The target is a DUF433 domain-containing protein from a Hyphomicrobiales bacterium, or possibly one domain of it. Its site combines a helix near the C-terminus, the short tail that follows, and loops from the N-terminal part of the chain.

Target sequence: MRLKKPGRPAALPQIVSNPGVMGGMWVLQGTRVPADTVLAEVQAGTSEAEIHRSYPSLPPRSVEACLLWESLGRP

The starting binder is an antibody Fv: VH: EVKLQQSGAELVKPGASVKLSCTASGFTSTNAFMHWVKQRPGQGLEWIGRIFVKNGNTKYDPKFQGKATITVDMYSNIAYLRLTSLTSEDTAVYYCGRTELNSADFLWGAGTTVTVSS VL: DIELTQSPSSVPVTLGESVSISCRSSTSVSSSNGFVILYWFLQRPGQSPQLLIYYVSDLLSGVSDRFSGSGSGTDFTLRISRVEAGDFGVYYCLQDLKQILTFGSGTKLEIK

Predicted starting complex, target first:
């Protein structure tokens, strides 16, 4: 049996909007952290590691998910 | 099991309009884009546009502005492509595609052939 | 106004050979935040396209690791190691920039 090569997950953490969670703001699923809050940290030059320390509820790869969400046009 | 099922082939006359459908099944989220893609016989792929299922927001390649209209019924999970003022240049296979927000997968339908003939 | 030019437009290949396919953009495909949305698809004869690689280099689950993607800026490459019979068809890159998606011109991989 050949060991599976480590690779990136196929999907990133989901970004969702639900009534009753932060007034329908787009948040990382399972958290109350808005995607735009994470993007503001990135714009300010905060490292991914420091973002996760500041927002410990964020699932892994949340910064990457937020960057993708922004690139898709903040649908 | 997720899949996209497209409507059947269309034979239409120049100057007419046609409305194609793409039914998404096995999906539980409206956080998704539905895409439409054109392929003329023997030619490459051309992206027409997309719609975000949750809110109906659309984007089009400029060369399809005025030719194509994309709509979606999020409750039935059916996306539509309407083509107007058909000419022989519109003879093609039309694919629908689906990408979920933050998902890698770009799922394709089997395509619908539109033949514009006098 | 973005053009994706693929080269070569056609390449005859013997089973077991390795091949590289180029996708070159007329302008950088990075969004203002640096994220690159670039896909690679294979369209086998008579079939709809299928996804191989997403976000430049990420292999879709279930796709053979004989496929790999790389690149940055304007130049992106799909490499196919040890070509198999199922690899023949037309390969397309697709970029998403400012929510407008553009397909590459296509590269036909054919049996030599």
């Amino acid at each position: 049996m050949r060991l599976k090569k480590p690779g990136r997950p196929a999907a990133l953490p989901q970004i969702v909007s639900n009534p009753g969670v932060m007034g329908g703001m787009w948040v990382l699923q399972g958290t109350r952290v808005p995607a735009d809050t994470v993007l503001a940290e990135v714009q300010a030059g905060t490292s991914e590691a420091e973002i996760h320390r500041s927002y410990p509820s964020l699932p892994p790869r949340s910064v990457e998910a937020c960057l993708l969400w922004e690139s898709l046009g903040r649908p | 099991e997720v899949k996209l099922q497209q409507s059947g082939a269309e034979l239409v006359k120049p100057g007419a309009s046609v409305k194609l459908s793409c039914t998404a099944s096995g999906f539980t989220s409206t956080n998704a884009f539905m895409h439409w893609v054109k392929q003329r016989p023997g030619q490459g792929l051309e992206w027409i546009g997309r719609i975000f299922v949750k809110n109906g927001n659309t984007k089009y390649d400029p060369k399809f502005q005025g030719k194509a209209t994309i709509t979606v019924d999020m409750y039935s999970n059916i996306a539509y492509l309407r083509l107007t003022s058909l000419t022989s240049e519109d003879t093609a296979v039309y694919y629908c595609g689906r990408t979920e927000l933050n998902s890698a997968d770009f799922l394709w339908g089997a395509g619908t052939t539109v033949t514009v003939s006098s | 106004d973005i053009e994706l030019t693929q080269s070569p437009s056609s390449v005859p290949v013997t089973l077991g050979e390795s091949v590289s396919i180029s996708c070159r953009s007329s302008t950088s495909v990075s969004s203002s935040n640096g994220f690159v949305i670039l896909y690679w698809f294979l369209q086998r004869p008579g079939q709809s396209p299928q996804l191989l690689i997403y976000y430049v280099s990420d292999l879709l689950s279930g796709v053979s690791d004989r496929f790999s993607g790389s690149g940055s800026g304007t130049d992106f490459t799909l490499r196919i190691s040890r070509v198999e019979a199922g690899d023949f068809g037309v390969y397309y890159c697709l970029q998403d920039l400012k929510q407008i998606l553009t397909f590459g011109s296509g590269t036909k991989l054919e049996i030599k």

Binder residues carry H: for the heavy chain or L: for the light chain, and target residues have no prefix. Numbering is sequential along each chain. All structures and outcomes described here are computed, and none has been measured.

At the start, the light chain lies along the helix from Glu64 to Leu72, while the heavy chain covers Trp26, Trp69 and Pro75. Each design is made from, and compared with, the best one so far, called the reference.

With H:p.Ser103Tyr in CDR-H3, predicted affinity falls sharply. The serine has no steady contact with the target, and the tyrosine variant cannot be placed with confidence, so contacts do not explain the loss.

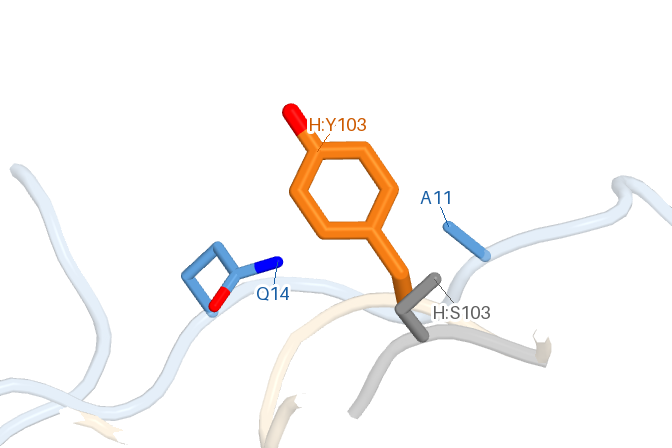
H:p.Ser103Tyr is laid onto the reference pose near Ala11 and Gln14, with the old side chain gray, the new one orange and target residues blue. Throughout, dashed lines are the polar contacts of just the one model drawn; only those that persist from model to model count as bonds in the text.

L:p.Ser31Lys in CDR-L1 is predicted to bind worse. The serine hydrogen-bonds to Ser71, whereas the lysine rests against that residue and bonds to its backbone. The pose shifts, perhaps to accommodate the longer side chain, and the starting design remains the reference.

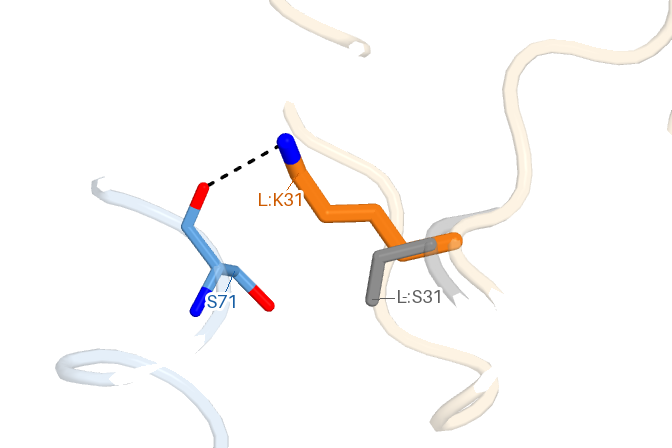
L:p.Ser31Lys is shown beside Ser71.

The design carrying L:p.Gln99Gly in CDR-L3 is expected to be a much stronger binder and becomes the reference. The glutamine lies against Leu72 and Gly73 and bonds to the Ser71 backbone; the glycine instead forms a main-chain hydrogen bond with Leu72. The binder repositions, adding hydrogen bonds from H:Asn31 to Gln14, H:Lys54 to Asn18 and H:Asn57 to the Pro75 backbone. Removing the side chain probably lets the loop settle around the end of the helix.

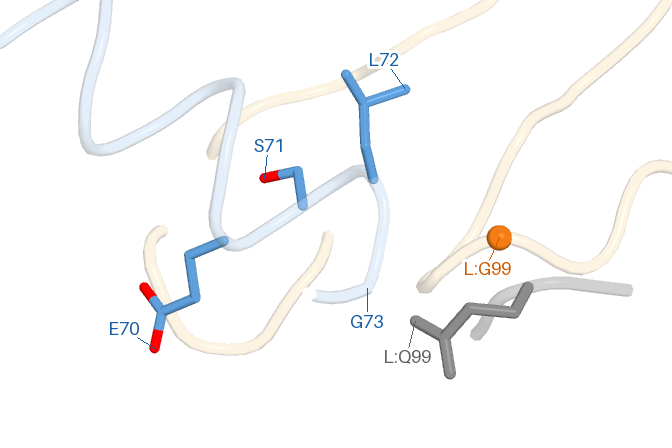
L:p.Gln99Gly appears with Glu70, Ser71, Leu72 and Gly73.

L:p.Asp96Leu/L:p.Lys98Asn, in the same loop, is predicted to be beneficial, and both mutations are carried forward. L:Leu96 packs against Ser71 and Leu72, which the aspartate only grazes. L:Asn98 keeps the main-chain bond to Ser71, gives up contact with Gly73 and removes a positive charge near Arg74. Elsewhere, H:Thr99 reaches Leu72 and L:Asn33 reaches Val42 and Gln43, although some heavy-chain hydrogen bonds disappear. Better nonpolar packing and less repulsion are both plausible causes, and this design cannot separate them.

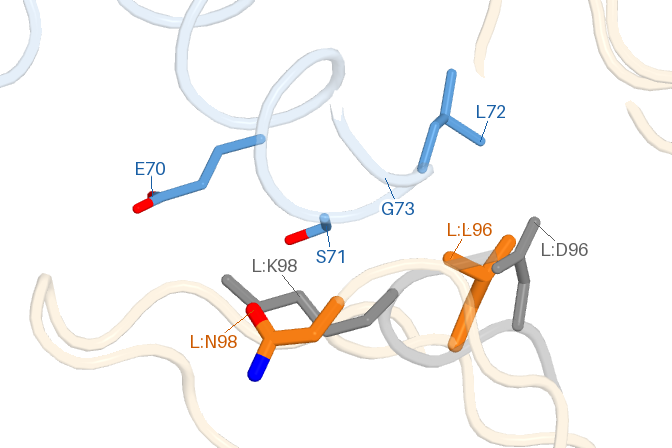
L:p.Asp96Leu/L:p.Lys98Asn is drawn with the target stretch from Glu70 to Gly73.

Predicted affinity hardly moves with L:p.Phe35Asn in CDR-L1, so the reference stands. The phenylalanine covers Leu67 and Leu68. The asparagine leaves Leu68 but stays on Leu67, bonding to its backbone and to Ser71, while L:Ser31 and L:Ser32 gain bonds to Glu70. Polar contacts seem to make up for the lost packing.

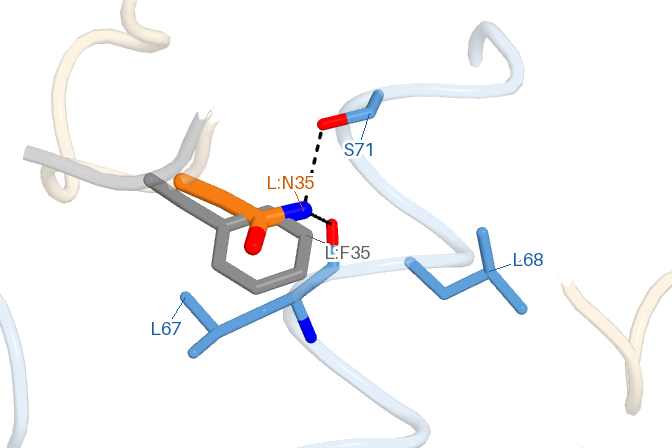
L:p.Phe35Asn is shown with Leu67, Leu68 and Ser71.

Made on the current reference, H:p.Ser103Tyr is predicted to bind better and is kept. Where the serine only brushes Pro9, Leu12 and Leu68, the tyrosine packs against Arg8 and Ala11, and H:Glu100 gains a salt bridge to Arg8. This appears to outweigh the loss of the H:Asn31 bonds to Gln14 and Ile15 and of the H:Ala104 contact with Pro9. The same mutation is predicted to be very harmful in the starting design, so the CDR-L3 changes may have created a pose with room for the ring.

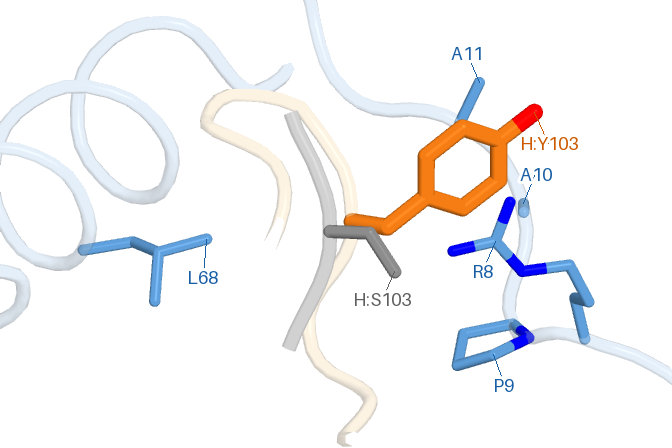
H:p.Ser103Tyr appears with Arg8, Pro9, Ala10, Ala11 and Leu68.

With H:p.Tyr103Ser/L:p.Gly99Gln, the design is expected to be a far weaker binder. The serine gives up the packing on Arg8 and Ala11, and the H:Glu100 salt bridge goes too. The glutamine touches Gly73 but lacks the glycine's main-chain bond, which in this reference goes to Ser71. The result agrees with the earlier single mutations, and recovering the H:Asn31 hydrogen bonds does not compensate.

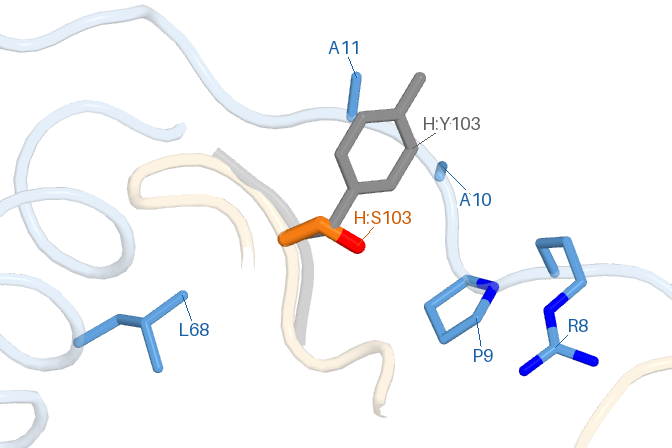
H:p.Tyr103Ser is drawn with Arg8 through Ala11 and Leu68.

H:p.Phe33Arg/H:p.Asp105Ala, spanning CDR-H1 and CDR-H3, is predicted to be strongly deleterious. H:Phe33 lies on Leu72 and Pro75; the arginine retains Leu72 and bonds to the Gly73 backbone but leaves Pro75. H:Asp105 forms a salt bridge with Arg8 and touches Pro9, and the alanine does neither. As the pose shifts, H:Glu100 also loses Arg8 and H:Leu101 loses Pro75. Either mutation, or both, could be responsible.

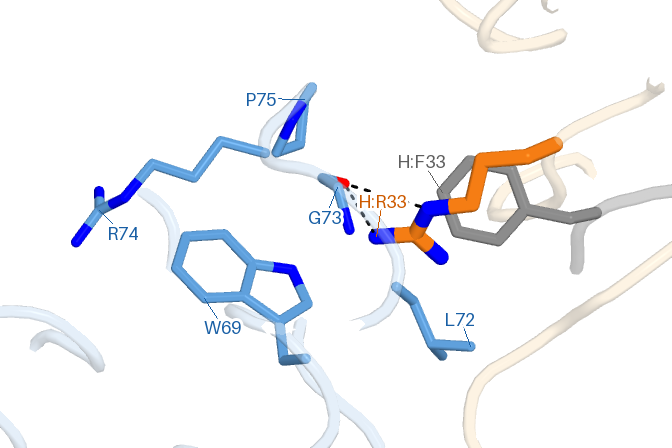
H:p.Phe33Arg is shown with Trp69 and Leu72 through Pro75.

L:p.Phe35Leu is predicted to be neutral and is not adopted. The leucine keeps the contact with Leu67 but not Leu68, and L:Ser32 gains a bond to Glu70. Together with the asparagine variant, this suggests that the position does not need an aromatic ring.

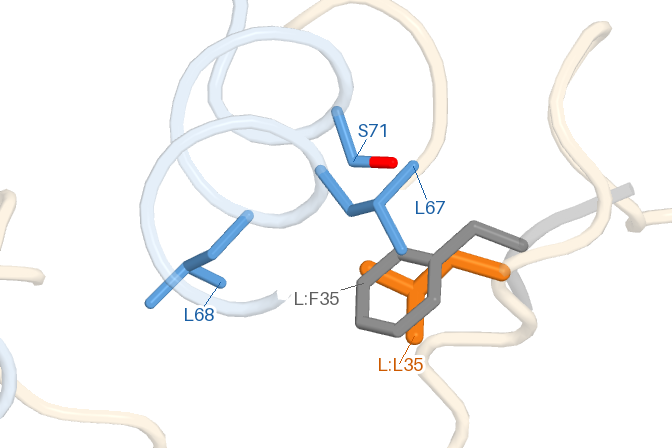
L:p.Phe35Leu appears beside Leu67, Leu68 and Ser71.

In CDR-H2, H:p.Lys54Leu leaves predicted affinity about where it is. The lysine now only skims Ser17 and Asn18, and the leucine scarcely reaches Trp26. Neither seems to contribute much at this edge of the site, and the lysine stays.

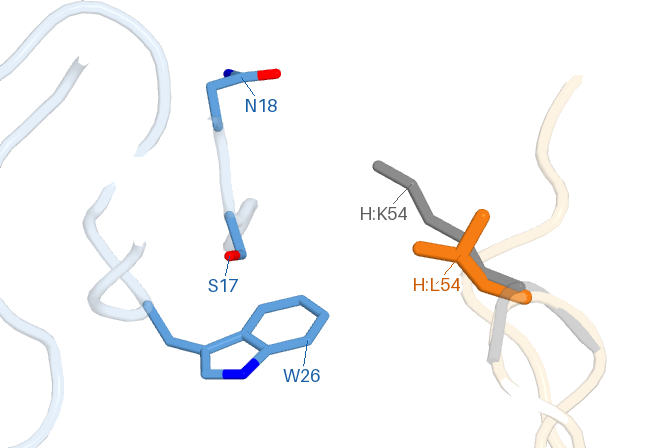
H:p.Lys54Leu is drawn with Ser17, Asn18 and Trp26.

A design with L:p.Asn98Leu is expected to bind about as well as the reference, which is retained. The leucine adds a contact with Glu70 and preserves the main-chain bond to Ser71. Lysine, asparagine and leucine all make that bond, which may explain why this exchange matters little.

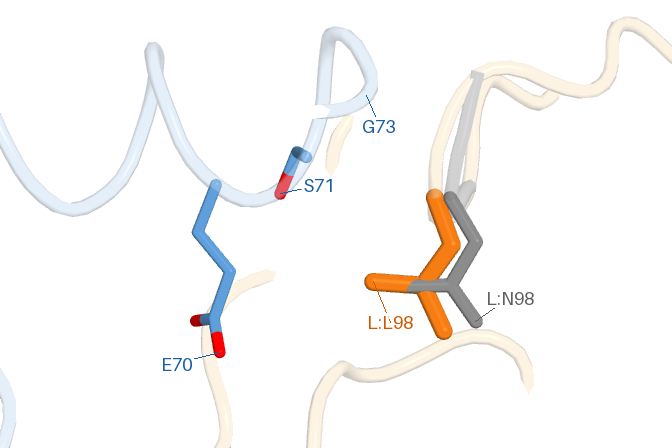
L:p.Asn98Leu is shown near Glu70, Ser71 and Gly73.

For L:p.Asn33Gly in CDR-L1, predicted binding is essentially unchanged, and so the asparagine remains. It packs against Val42 and Leu67 and bonds to Glu70 and the Gln43 backbone, whereas the glycine only grazes Val42. Its neighbours appear to take over, with L:Ser31 bonding to Ser71 and L:Ser32 to Gln43 and Glu70. Even a well-connected residue can be replaceable.

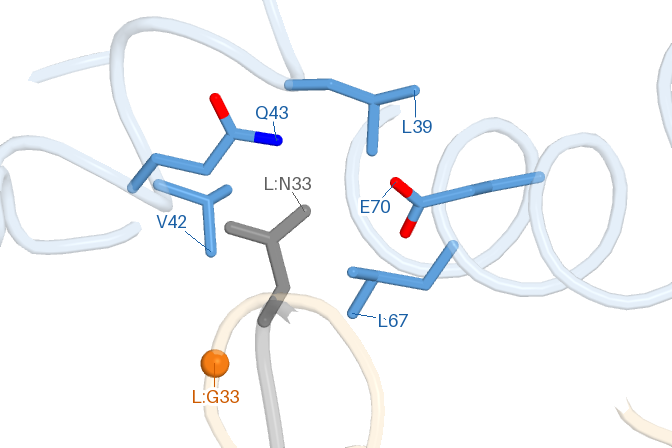
L:p.Asn33Gly appears with Leu39, Val42, Gln43, Leu67 and Glu70.

H:p.Phe52Leu in CDR-H2 is expected to give a weaker binder. The phenylalanine spans Trp26 and Pro75, but the leucine reaches only Pro75. New contacts elsewhere, including H:Leu101 on Leu72, do not make up the difference, which suggests that the ring's packing against Trp26 matters.

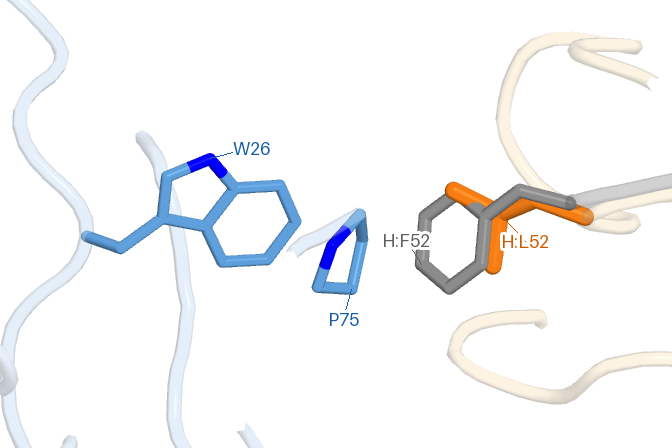
H:p.Phe52Leu is drawn with Trp26 and Pro75.

With H:p.Asn102Arg/H:p.Asp105Tyr in CDR-H3, predicted affinity falls steeply. The arginine reproduces the asparagine's main-chain bond to Leu12 and its packing on Leu12 and Gln14. The tyrosine touches Arg8 and Pro9 but replaces the salt bridge to Arg8 with a hydrogen bond. Losing that charge pair is a likely cause, though an added positive charge in a loop facing Arg8 could also hurt.

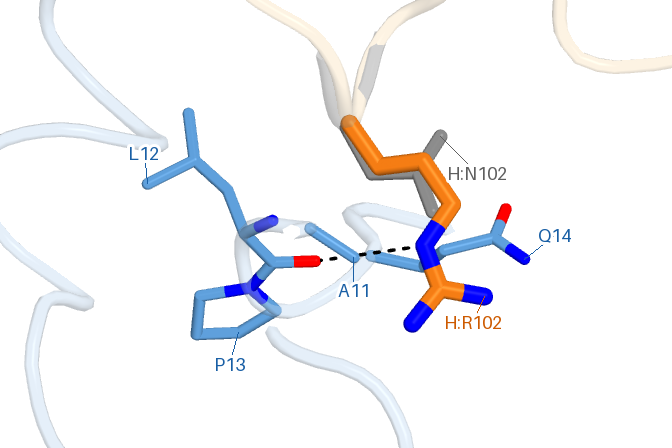
H:p.Asn102Arg is shown with Ala11, Leu12, Pro13 and Gln14.

Also in CDR-H3, H:p.Thr99Val/H:p.Asp105Lys is predicted to bind far worse. The valine sits on Leu72 as the threonine does, while the lysine finds no stable partner. Arg8 loses its salt bridges to both H:Asp105 and H:Glu100, and light-chain bonds to Gln43 and Glu64 disappear. The charge reversal is the more likely cause, although the valine is not tested alone.

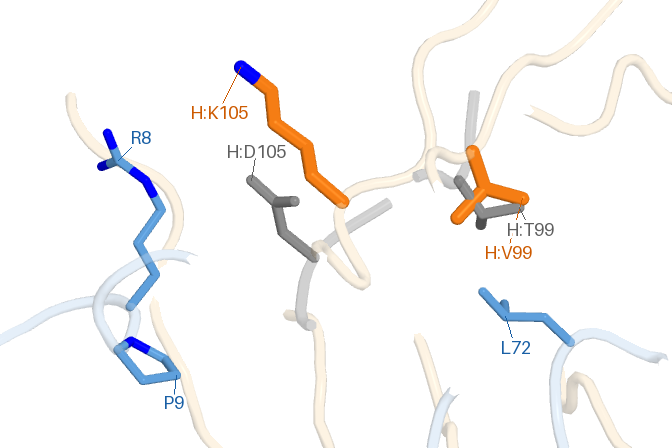
H:p.Thr99Val/H:p.Asp105Lys appears with Arg8, Pro9 and Leu72.

The CDR-L3 mutation L:p.Leu97Asp is predicted to be neutral and is left out. Both residues make only glancing contact with Ser71. L:Asn33 lets go of Gln43, Leu67 and Glu70 while L:Ser32 picks up Gln43, again suggesting that CDR-L1 can rearrange at little cost.

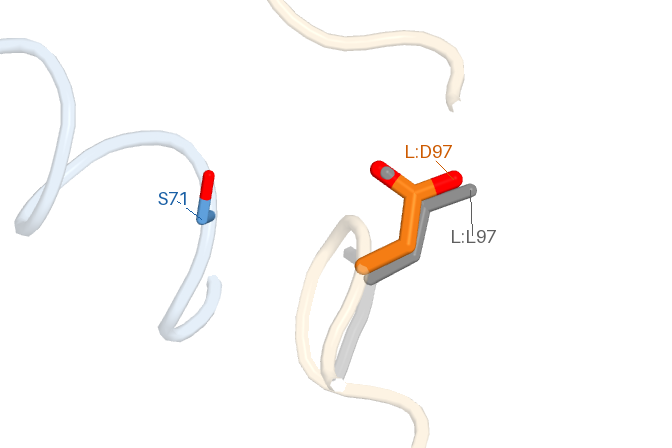
L:p.Leu97Asp is drawn beside Ser71.

H:p.Phe33Thr/L:p.Ile37Tyr is expected to make a much weaker binder. The threonine loses the ring's contacts with Leu72 and Pro75. In CDR-L1, the tyrosine lies on Leu68 whereas the isoleucine touches Ser71, and farther away L:Leu60 comes off Pro9. Uncovering the nonpolar patch may explain the loss, but the tyrosine's bulk could contribute.

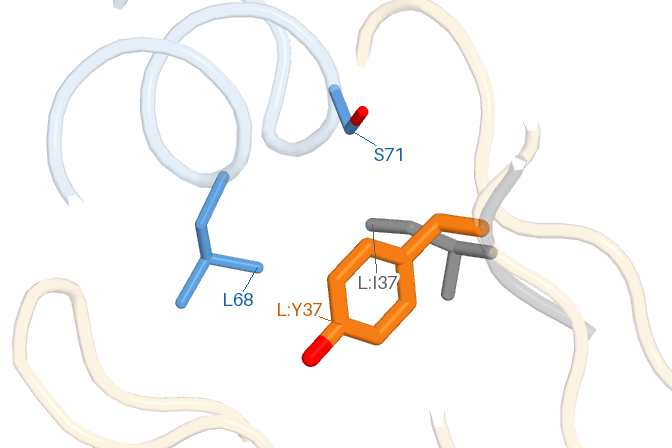
L:p.Ile37Tyr is shown with Leu68 and Ser71.

The best design overall carries H:p.Ser103Tyr/L:p.Asp96Leu/L:p.Lys98Asn/L:p.Gln99Gly. It is predicted to bind far better than the starting design, and its interface is modelled with confidence.

Its sequence is: VH: EVKLQQSGAELVKPGASVKLSCTASGFTSTNAFMHWVKQRPGQGLEWIGRIFVKNGNTKYDPKFQGKATITVDMYSNIAYLRLTSLTSEDTAVYYCGRTELNYADFLWGAGTTVTVSS VL: DIELTQSPSSVPVTLGESVSISCRSSTSVSSSNGFVILYWFLQRPGQSPQLLIYYVSDLLSGVSDRFSGSGSGTDFTLRISRVEAGDFGVYYCLQLLNGILTFGSGTKLEIK

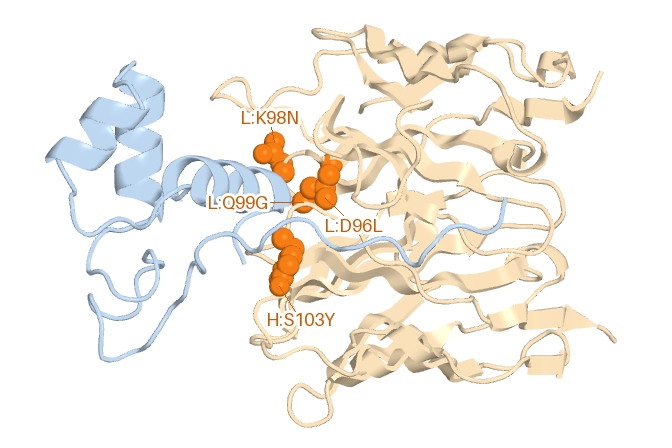
The final complex shows the target in pale blue and the binder in pale orange, with side chains that differ from the start as orange spheres.

The predictions favor a binder that grips both the end of the target's helix and its N-terminal loop. At the helix end, they favor glycine at L:99, main-chain hydrogen bonds to Ser71, and the pairing of a leucine at L:96 against Leu72 with an uncharged residue at L:98. The nonpolar surface of Trp26, Trp69, Leu72 and Pro75 is covered by H:Phe52, H:Phe33 and H:Leu101. An aromatic ring is preferred at H:52 and probably at H:33, which is changed only alongside other mutations.

At the N-terminal loop, the predictions favor the acidic H:Glu100 and H:Asp105 around Arg8, and a tyrosine at H:103 once the CDR-L3 changes are in place. Every design that replaces H:Asp105 is predicted to bind far worse, though each carries a second mutation. Positions L:33, L:35, L:97 and H:54 tolerate the substitutions tried, without predicted gain. The changes to avoid are lysine at L:31, a return to glutamine at L:99, loss of the rings over Pro75, and removal or reversal of the negative charge facing Arg8.